# Reading a nanobody interface, round by round

The target is a type II toxin-antitoxin system toxin of the RelE/ParE family, from Synechococcales. The binder is a nanobody, numbered sequentially along the chain shown.

Target sequence: MTLPEVRFLPEALEELLETQRWYGMCEPALANDFAQTVASAVERIRHSPQSFPLIHGRIRRLVLSRFPYAIYFREQGAEILVIALHGRQDPRRWQRRS

Starting nanobody: QVQLQESGGGLVQPGGSLRLSCAASGLTLFLPSLSWYRQAPGKERELVATTRWGDGSTQYADSVKGRFTISRDNAKNTVSLQMNSLKPEDTAVYYCNLRFYVVDGSEDYWGQGTQVTVSS

Modelled complex:
């Protein structure tokens, strides 16, 4: 069985890179830890996208372990589209992206 | 800011070996597609080797299969290219590439390149 490819909205990729850079300014090991956590989360999404709750329309959410961020995504055909990586921000900020 | 730095290039005799390394800062190597490209004088830049995060699959140009091995070290946030049985045809500037897939395309990050010269 072929796992879905993952694509990012440009804004979601920017959020990932900015957040990783922010943690790296604190400590390089923390940036690596954050990135590994995100990568593992993306793998969980690829394997079982429908196991994560719908929170708005077709958008699902995965809350990261050990970091105050969540990944917002939806299925799009045979692919997964990552819409946002956000912390405790207003969910309406990313809802307009979907 | 994502920054890539290649190292390990140099002059080597035919049949020799070199190990190229690409260090990334400001970004992890876990999510993007990781590739080495090369550009010989007067030629187009060509894909040499690629590896994907996730399943760890690799692909190689036919001209380097069996001689080159791409690998990554997640703890050090580096990607490497082991180059064995080098030939004069392998002479080129070698570039590290990270590719993120976005809606309707990709975003690519490139290093500055490292020169590899294979001559007797």
């Amino acid at each position: 069985m072929t796992l879905p490819e993952v694509r990012f909205l440009p804004e979601a990729l920017e959020e990932l890179l900015e957040t990783q850079r922010w943690y790296g300014m604190c400590e390089p090991a923390l940036a690596n830890d954050f990135a590994q956590t995100v990568a593992s989360a993306v793998e969980r999404i690829r394997h079982s996208p429908q196991s994560f709750p719908l929170i708005h329309g077709r958008i699902r959410r995965l809350v990261l372990s050990r970091f105050p961020y969540a990944i917002y995504f939806r299925e799009q055909g045979a692919e997964i589209l990552v819409i946002a990586l956000h912390g405790r921000q207003d969910p309406r900020r990313w809802q307009r992206r979907s | 800011q994502v920054q890539l730095q290649e190292s390990g290039g140099g002059l080597v005799q035919p049949g020799g070996s070199l190990r190229l390394s690409c260090a990334a800062s400001g970004l992890t190597l876990f999510l993007p597609s990781l590739s080495w490209y090369r550009q010989a004088p007067g030629k187009e830049r060509e894909l040499v080797a690629t590896t994907r995060w996730g399943d760890g699959s690799t692909q190689y140009a036919d001209s380097v299969k069996g001689r080159f091995t791409i690998s990554r070290d997640n703890a050090k946030n580096t990607v490497s290219l082991q180059m064995n049985s080098l030939k004069p045809e392998d002479t080129a500037v070698y570039y590290c590439n990270l590719r993120f897939y976005v809606v309707d395309g990709s975003e690519d990050y490139w290093g500055q390149g490292t020169q590899v010269t294979v001559s007797s």

All structures here are modelled, and every binding outcome is a computer estimate drawn from predicted interface scores; nothing has been measured.

In the starting model, the nanobody lies across target helices and an adjoining strand. From CDR1, the binder's Leu27 touches the target's Leu17, Thr28 meets Gln20 and Ala35, Phe30 covers Ala35 and Gln36, and Leu31 sits against Leu16 and Ala39. In CDR2, Arg52 forms a salt bridge with the target's Glu5, though the target's Arg46 is a like charge nearby, and Trp53 rests on Ala39 and Glu43.

CDR3 runs beside the target's strand. The backbones of binder Tyr101 and Val103 hydrogen-bond to the backbone of Phe8, while those of Val102 and Gly105 hydrogen-bond to Arg7. Tyr101 also lies against Arg7, Val103 against Leu9, Phe100 against Leu13 and Leu17, and Glu107 against Leu13.

Each round makes two mutations in the parent, the best design so far. Try to guess each answer before reading on.

## 1. Thr28Ile and Trp53Ala

What happens when CDR1 gains a greasier side chain and CDR2 gives up a large aromatic one? The variant scores level with the parent, so the starting design stays. Ile28 makes a backbone hydrogen bond to the target's Gln20 but loses Thr28's contact with Ala35. Ala53 leaves Ala39 and Glu43, keeping only a faint touch on Arg46. Perhaps the gain and the losses offset each other, but the pair cannot show this.

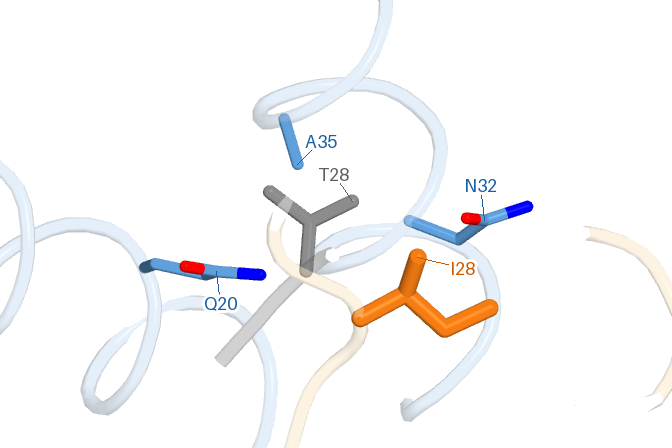
Thr28Ile near target residues Gln20, Asn32 and Ala35, with the old side chain in gray, the new one in orange and the target in blue. Each close-up shows one of several predicted models, with close polar atoms joined by dashes; a bond that most other predictions lack is treated as absent in the text.

## 2. Tyr101Lys and Glu107Arg

Can two positive charges serve CDR3 better than an aromatic ring and an acid? The pair is superior by the score and becomes the parent. Lys101 keeps the contact with the target's Arg7 and the backbone bond to Phe8, and adds a salt bridge to Glu5, despite the like charge of Arg7. Arg107 still touches Leu13 and now pairs with Glu14. Opposite charges meeting is a likely reason for the gain, though the two mutations are not separated. Unchanged Val102 also reaches Pro10.

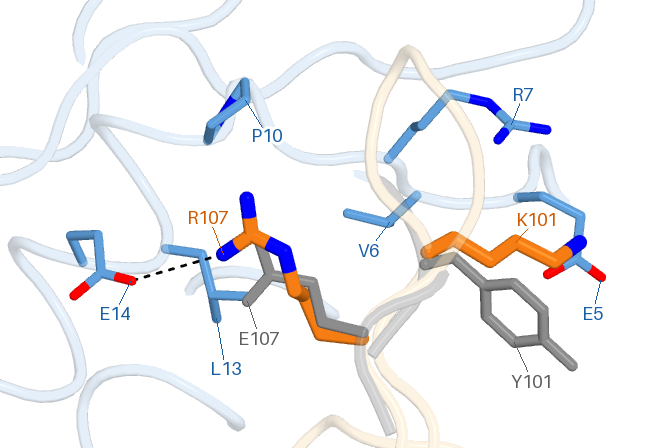
Tyr101Lys and Glu107Arg beside target residues Glu5, Val6, Arg7, Pro10, Leu13 and Glu14.

## 3. Ser33Thr and Val102Thr

Does it matter if CDR1 gains a methyl group while a CDR3 valine becomes a similarly shaped but polar threonine? Hardly: the score is about even, and the parent is kept. Residue 33 has no lasting contact with the target in either form. Thr102 keeps the backbone hydrogen bond to Arg7 but loses Val102's contact with Pro10. That bond does not depend directly on the side chain, which may be why the swap is tolerated.

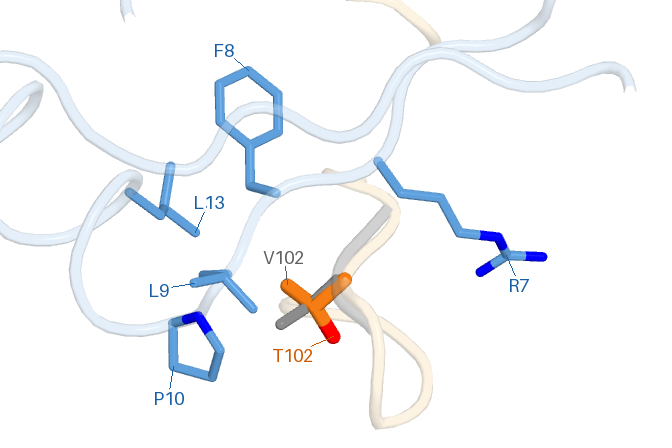
Val102Thr near target residues Arg7, Phe8, Leu9, Pro10 and Leu13.

## 4. Gly54Gln and Val102Ser

What if CDR2 swaps its glycine for a longer polar residue and position 102 shrinks to serine? The variant scores far below the parent, which stays. In the parent, Gly54 only grazes the target's Glu43, while Val102 bonds through its backbone to Arg7 and touches Pro10. The variant has no reliable modelled placement, so its contacts cannot be compared. Serine offers less greasy surface than valine, but Gly54Gln could equally be at fault.

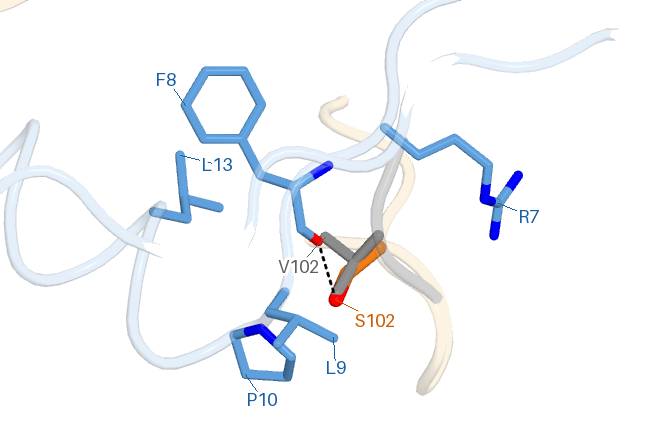
Val102Ser near target residues Arg7, Phe8, Leu9, Pro10 and Leu13.

## 5. Lys101Tyr and Val102Trp

Can CDR3 take back its original tyrosine at 101 with a bulky tryptophan next door? The modelled interface deteriorates severely, and the parent is retained. At stake are Lys101's salt bridge to the target's Glu5 and its backbone bond to Phe8, along with Val102's links to Arg7 and Pro10. None can be traced with confidence in the variant. Tyrosine cannot replace lysine's charge, and tryptophan is much larger than valine; either could contribute.

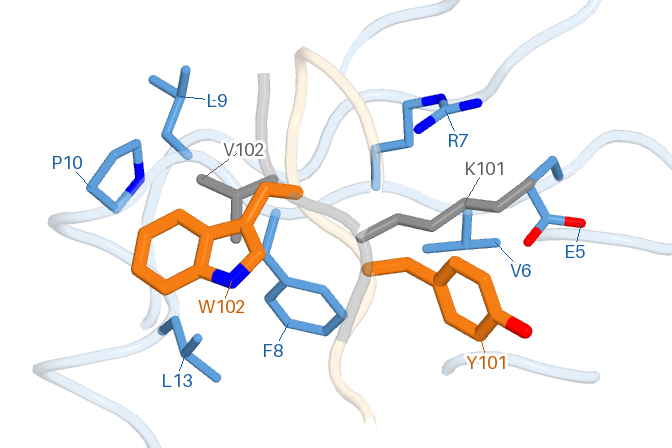
Lys101Tyr and Val102Trp beside target residues Glu5, Val6, Arg7, Phe8, Leu9, Pro10 and Leu13.

## 6. Phe30Tyr and Arg52Lys

What do two conservative swaps do, one adding a hydroxyl in CDR1 and the other trading one positive charge for another in CDR2? The modelled interface improves, and this variant becomes the parent. Tyr30 covers the same target residues as Phe30: Ala35, Gln36 and Ala39. Lys52 preserves the salt bridge to Glu5. Elsewhere, Gly105 gains a backbone hydrogen bond to Arg7, while Val102 leaves Pro10. The direct contacts hardly change, so they don't show which mutation helps.

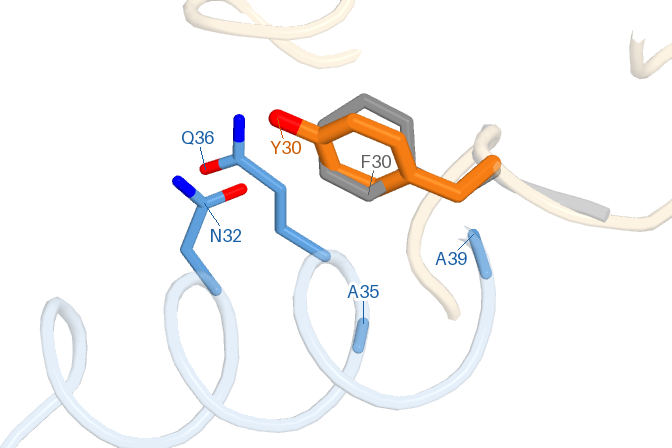
Phe30Tyr near target residues Asn32, Ala35, Gln36 and Ala39.

## 7. Val103Gln and Gly105Phe

How does the strand-side part of CDR3 respond to a polar side chain at 103 and a large ring at 105? The score falls far below the parent's, so the parent remains. Val103 had touched the target's Leu9 and shared a backbone bond with Phe8; Gly105 had bonded through its backbone to Arg7. The variant gives no dependable binding arrangement. Phenylalanine's bulk where glycine had no side chain is one plausible problem, but Val103Gln is not cleared.

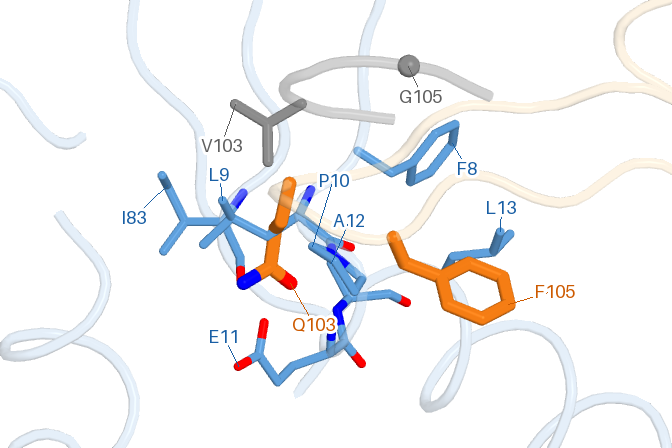
Val103Gln and Gly105Phe laid onto the earlier design's pose, with target residues Phe8, Leu9, Pro10, Glu11, Ala12, Leu13 and Ile83.

## 8. Leu31Ile and Arg107Gly

Can CDR1 reshape a greasy side chain while CDR3 drops an arginine? Together they are inferior by the score, and the parent stands. Ile31 reaches the target's Phe8 and keeps Ala39, but loses Leu16 and Val42. Gly107 has only a trace of Arg107's contact with Leu13, as expected without a side chain. Val102, Val103 and Asp104 pick up contacts with Pro10 or Arg7, yet the backbone bonds from Val102 and Gly105 to Arg7 disappear.

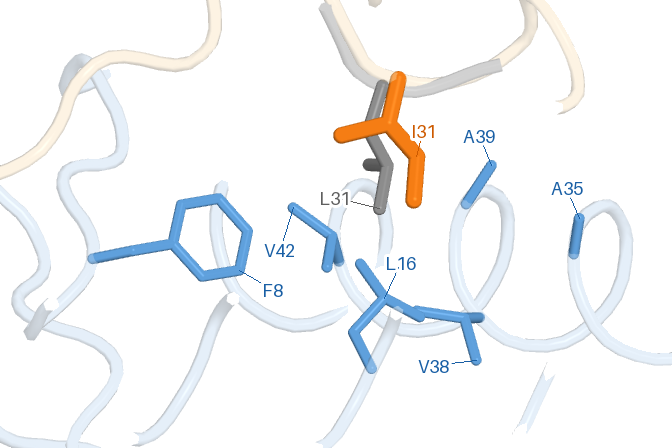
Leu31Ile near target residues Phe8, Leu16, Ala35, Val38, Ala39 and Val42.

## 9. Tyr30Lys and Phe100Met

Would a flexible positive chain at 30 and a flexible greasy one at 100 do the work of two aromatic rings? The variant scores below the parent, which is kept. Lys30 holds on to the target's Ala39 but gives up Ala35 and Gln36. Met100 still meets Leu13 and adds Phe8, but loses Leu17. A new contact between Val102 and Pro10 does not make up the difference. Losing the broad aromatic surfaces may matter, though the blame cannot be divided.

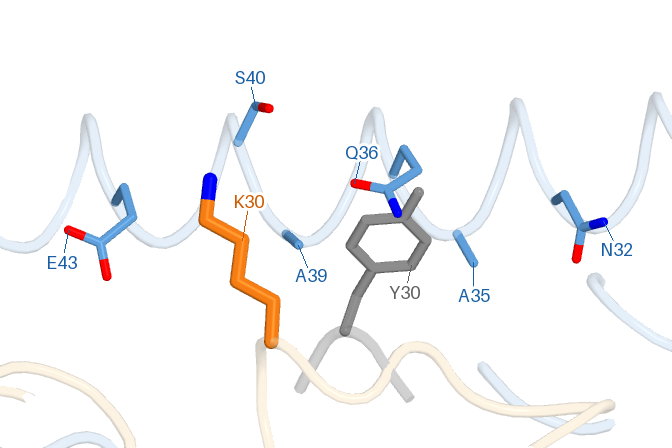
Tyr30Lys near target residues Asn32, Ala35, Gln36, Ala39, Ser40 and Glu43.

## 10. Phe100Arg and Lys101Val

What if the charge moves one place along CDR3, with arginine at 100 and valine at 101? The result is far inferior by the score, and the parent stays. Phe100 had sat against the target's Leu13 and Leu17, while Lys101 had paired with Glu5. Neither arrangement is reliably modelled in the variant. The swap puts charge where the neighbors are greasy and removes it where an acid waits, a likely double mismatch.

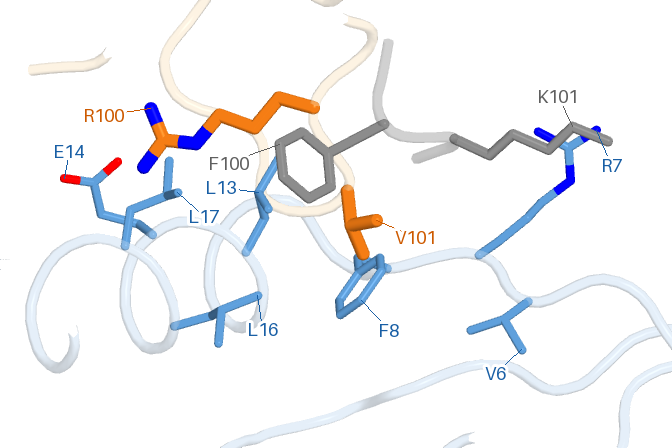
Phe100Arg and Lys101Val laid onto the earlier design's pose, with target residues Val6, Arg7, Phe8, Leu13, Glu14, Leu16 and Leu17.

## 11. Val102Ile and Val103Glu

What follows when one CDR3 valine grows slightly and its neighbor becomes an acid? The variant scores above the parent and replaces it. Ile102 keeps the backbone hydrogen bond to the target's Arg7, though Val102's contact with Phe8 goes. Glu103 retains both the backbone bond to Phe8 and the contact with Leu9. With no new contact to point to, the gain is unexplained, and neither mutation can claim it.

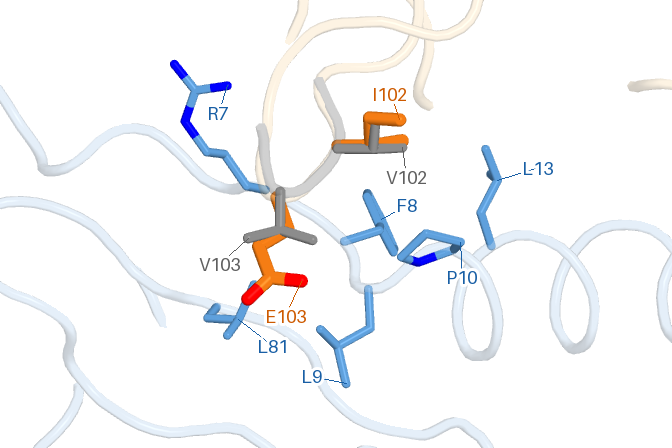
Val102Ile and Val103Glu near target residues Arg7, Phe8, Leu9, Pro10, Leu13 and Leu81.

## 12. Tyr30Arg and Phe100Val

Can arginine replace the CDR1 tyrosine while a small greasy residue replaces the CDR3 ring? The modelled interface deteriorates, so the parent is unchanged. Arg30 gains a hydrogen bond to the target's Gln36 and touches Ala39, but leaves Asn32 and Ala35. Val100 meets Phe8 and Leu13 without reaching Leu17, perhaps because it is smaller. Trp53 gains Arg46, while Thr28 loses its hydrogen bonds to Gln20 and its contact with Asn32.

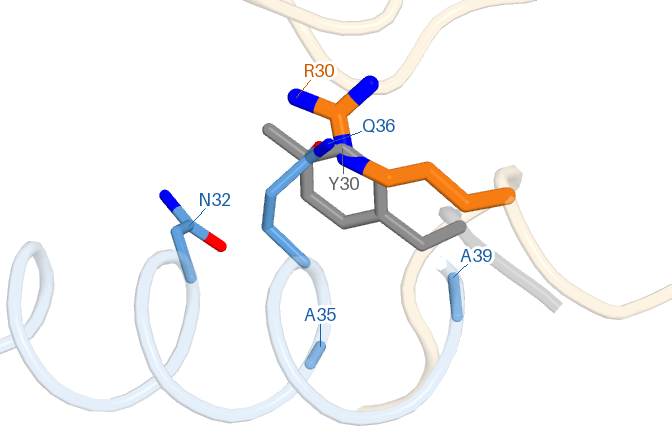
Tyr30Arg near target residues Asn32, Ala35, Gln36 and Ala39.

## 13. Asp55Leu and Arg107Tyr

What does removing a charge from both CDR2 and CDR3 do? The score drops far below the parent's, and the parent holds. Asp55 has no lasting target contact, and neither does Leu55. Tyr107 still touches the target's Leu13 but cannot replace Arg107's salt bridge to Glu14, a probable part of the loss. The whole binding pose also shifts, costing Thr28's backbone bond to Gln20 and Tyr30's contact with Asn32.

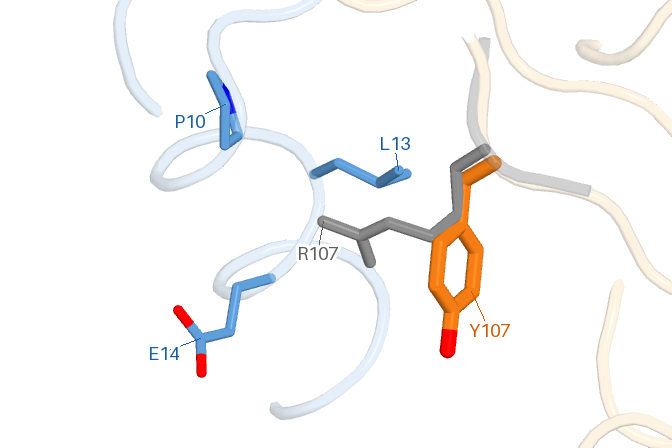
Arg107Tyr near target residues Pro10, Leu13 and Glu14.

## 14. Lys101Gln and Ile102Asp

Can a neutral polar residue stand in for lysine at 101, with an acid beside it? This pair is far inferior by the score, leaving the parent in place. Lys101 had paired with the target's Glu5 and bonded through its backbone to Phe8, and Ile102 had bonded through its backbone to Arg7. The variant's modelled position is too uncertain to show what survives. Glutamine lacks the charge to pair with Glu5, a reasonable but partial explanation.

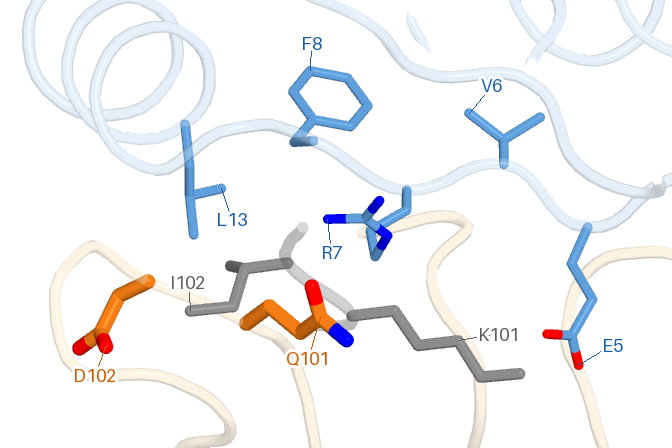
Lys101Gln and Ile102Asp beside target residues Glu5, Val6, Arg7, Phe8 and Leu13.

## 15. Leu31Glu and Glu103Trp

What if CDR1 takes on an acid while CDR3 trades one for a large ring? The modelled interface deteriorates heavily, and the parent is kept. Leu31 had nestled among the target's Leu16, Ala39 and Val42; Glu103 had touched Leu9 and bonded through its backbone to Phe8. No trustworthy arrangement emerges for the variant. A negative charge suits that greasy patch poorly, which may explain some of the fall, but Glu103Trp is also a drastic change.

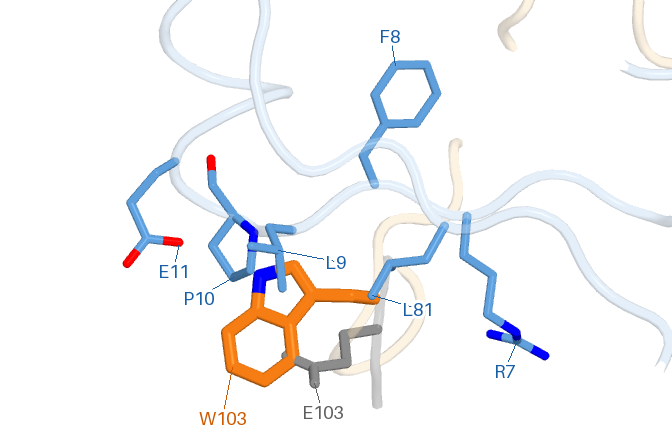
Glu103Trp laid onto the earlier design's pose, with target residues Arg7, Phe8, Leu9, Pro10, Glu11 and Leu81.

## 16. Leu27Val and Leu31Phe

How does CDR1 fare with a smaller greasy residue at 27 and a larger one at 31? The variant is superior by the score and becomes the parent. Val27 keeps its contact with the target's Leu17. Phe31 holds Leu16, Ala39 and Val42 and extends to Phe8 and Val38, so added greasy surface is a likely contributor. Gly26 gains a backbone bond to Arg21, Lys101 a salt bridge to Glu79, and Tyr30 a contact with Ala39. Thr28 loses its side-chain hydrogen bond to Gln20 and its contacts with Asn32 and Ala35.

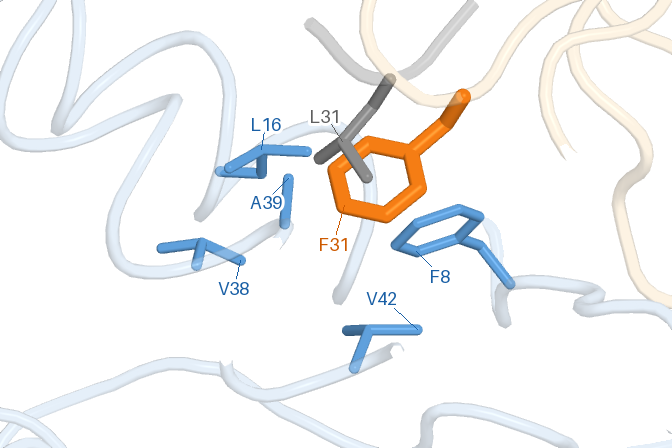
Leu31Phe near target residues Phe8, Leu16, Val38, Ala39 and Val42.

## 17. Tyr30Phe and Phe100Asp

Can position 30 return to phenylalanine while position 100 becomes acidic? The variant scores far below the parent, which remains. Tyr30 had covered the target's Ala35, Gln36 and Ala39, and Phe100 had rested on Leu13. The variant cannot be placed with confidence. A charged aspartate is a poor match for Leu13, so it is a natural suspect, although the lost hydroxyl at 30 is not ruled out.

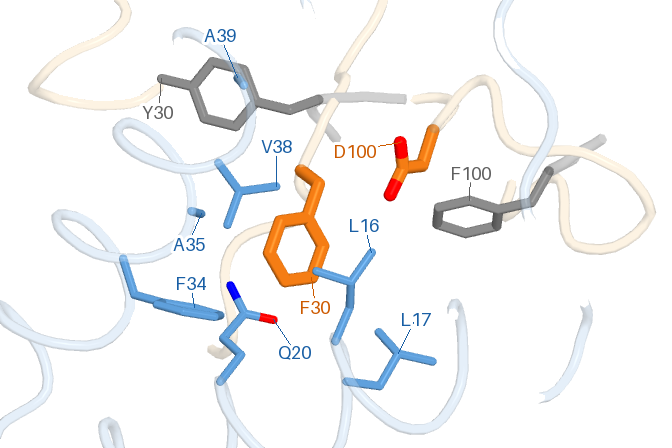
Tyr30Phe and Phe100Asp near target residues Leu16, Leu17, Gln20, Phe34, Ala35, Val38 and Ala39.

## 18. Tyr30Asn and Gly105Glu

What happens if a small polar residue replaces the tyrosine at 30 and an acid replaces the glycine at 105? The score is far lower, and the parent stays. Asn30 keeps the target's Ala39 but loses Ala35 and Gln36, as its smaller size might suggest. Glu105 loses the backbone bond to Arg7 and hardly meets it otherwise. Gly26's bond to Arg21 also goes. Ile102 gains Pro10 and Leu13, and Thr28 gains Ala35, without rescuing the score.

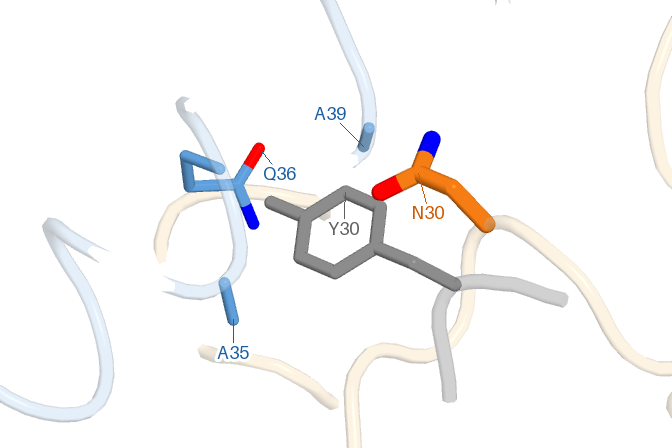
Tyr30Asn near target residues Ala35, Gln36 and Ala39.

## What this target wants from a binder

The best design overall is the one from round 16, with a predicted interface far superior to the starting one. It carries Leu27Val, Phe30Tyr, Leu31Phe, Arg52Lys, Tyr101Lys, Val102Ile, Val103Glu and Glu107Arg.

Final nanobody: QVQLQESGGGLVQPGGSLRLSCAASGVTLYFPSLSWYRQAPGKERELVATTKWGDGSTQYADSVKGRFTISRDNAKNTVSLQMNSLKPEDTAVYYCNLRFKIEDGSRDYWGQGTQVTVSS

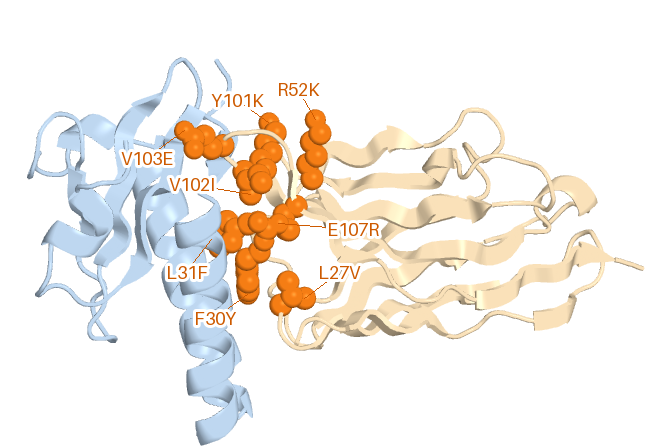
The whole final complex, with the target in pale blue, the binder in pale orange and the side chains that differ from the start as orange spheres.

The predictions favor greasy and aromatic CDR1 side chains against the target's helices. Position 31 does best with phenylalanine among Leu16, Val38, Ala39 and Val42; isoleucine and glutamate there accompany losses. Position 30 favors tyrosine over Ala35, Gln36 and Ala39. Lysine, arginine and asparagine all come with lower scores, and phenylalanine is less certain because it returns alongside Phe100Asp.

In CDR3, the predictions favor an aromatic ring at 100 near Leu13, with smaller, flexible or charged replacements all appearing in weaker designs. They favor lysine at 101, near the acids Glu5 and Glu79, and arginine at 107, which can pair with Glu14 while touching Leu13. Position 102 suits valine or isoleucine, tolerates threonine, and is best kept from serine, tryptophan and aspartate. Glutamate works at 103, for reasons the contacts leave open. Glycine at 105 looks worth keeping for its backbone bond to Arg7.

Above all, avoid putting charge against the greasy patches or stripping it from beside the target's acids. Every round pairs two mutations, so these are leanings rather than isolated effects, and only experiments can show whether any of these designs binds.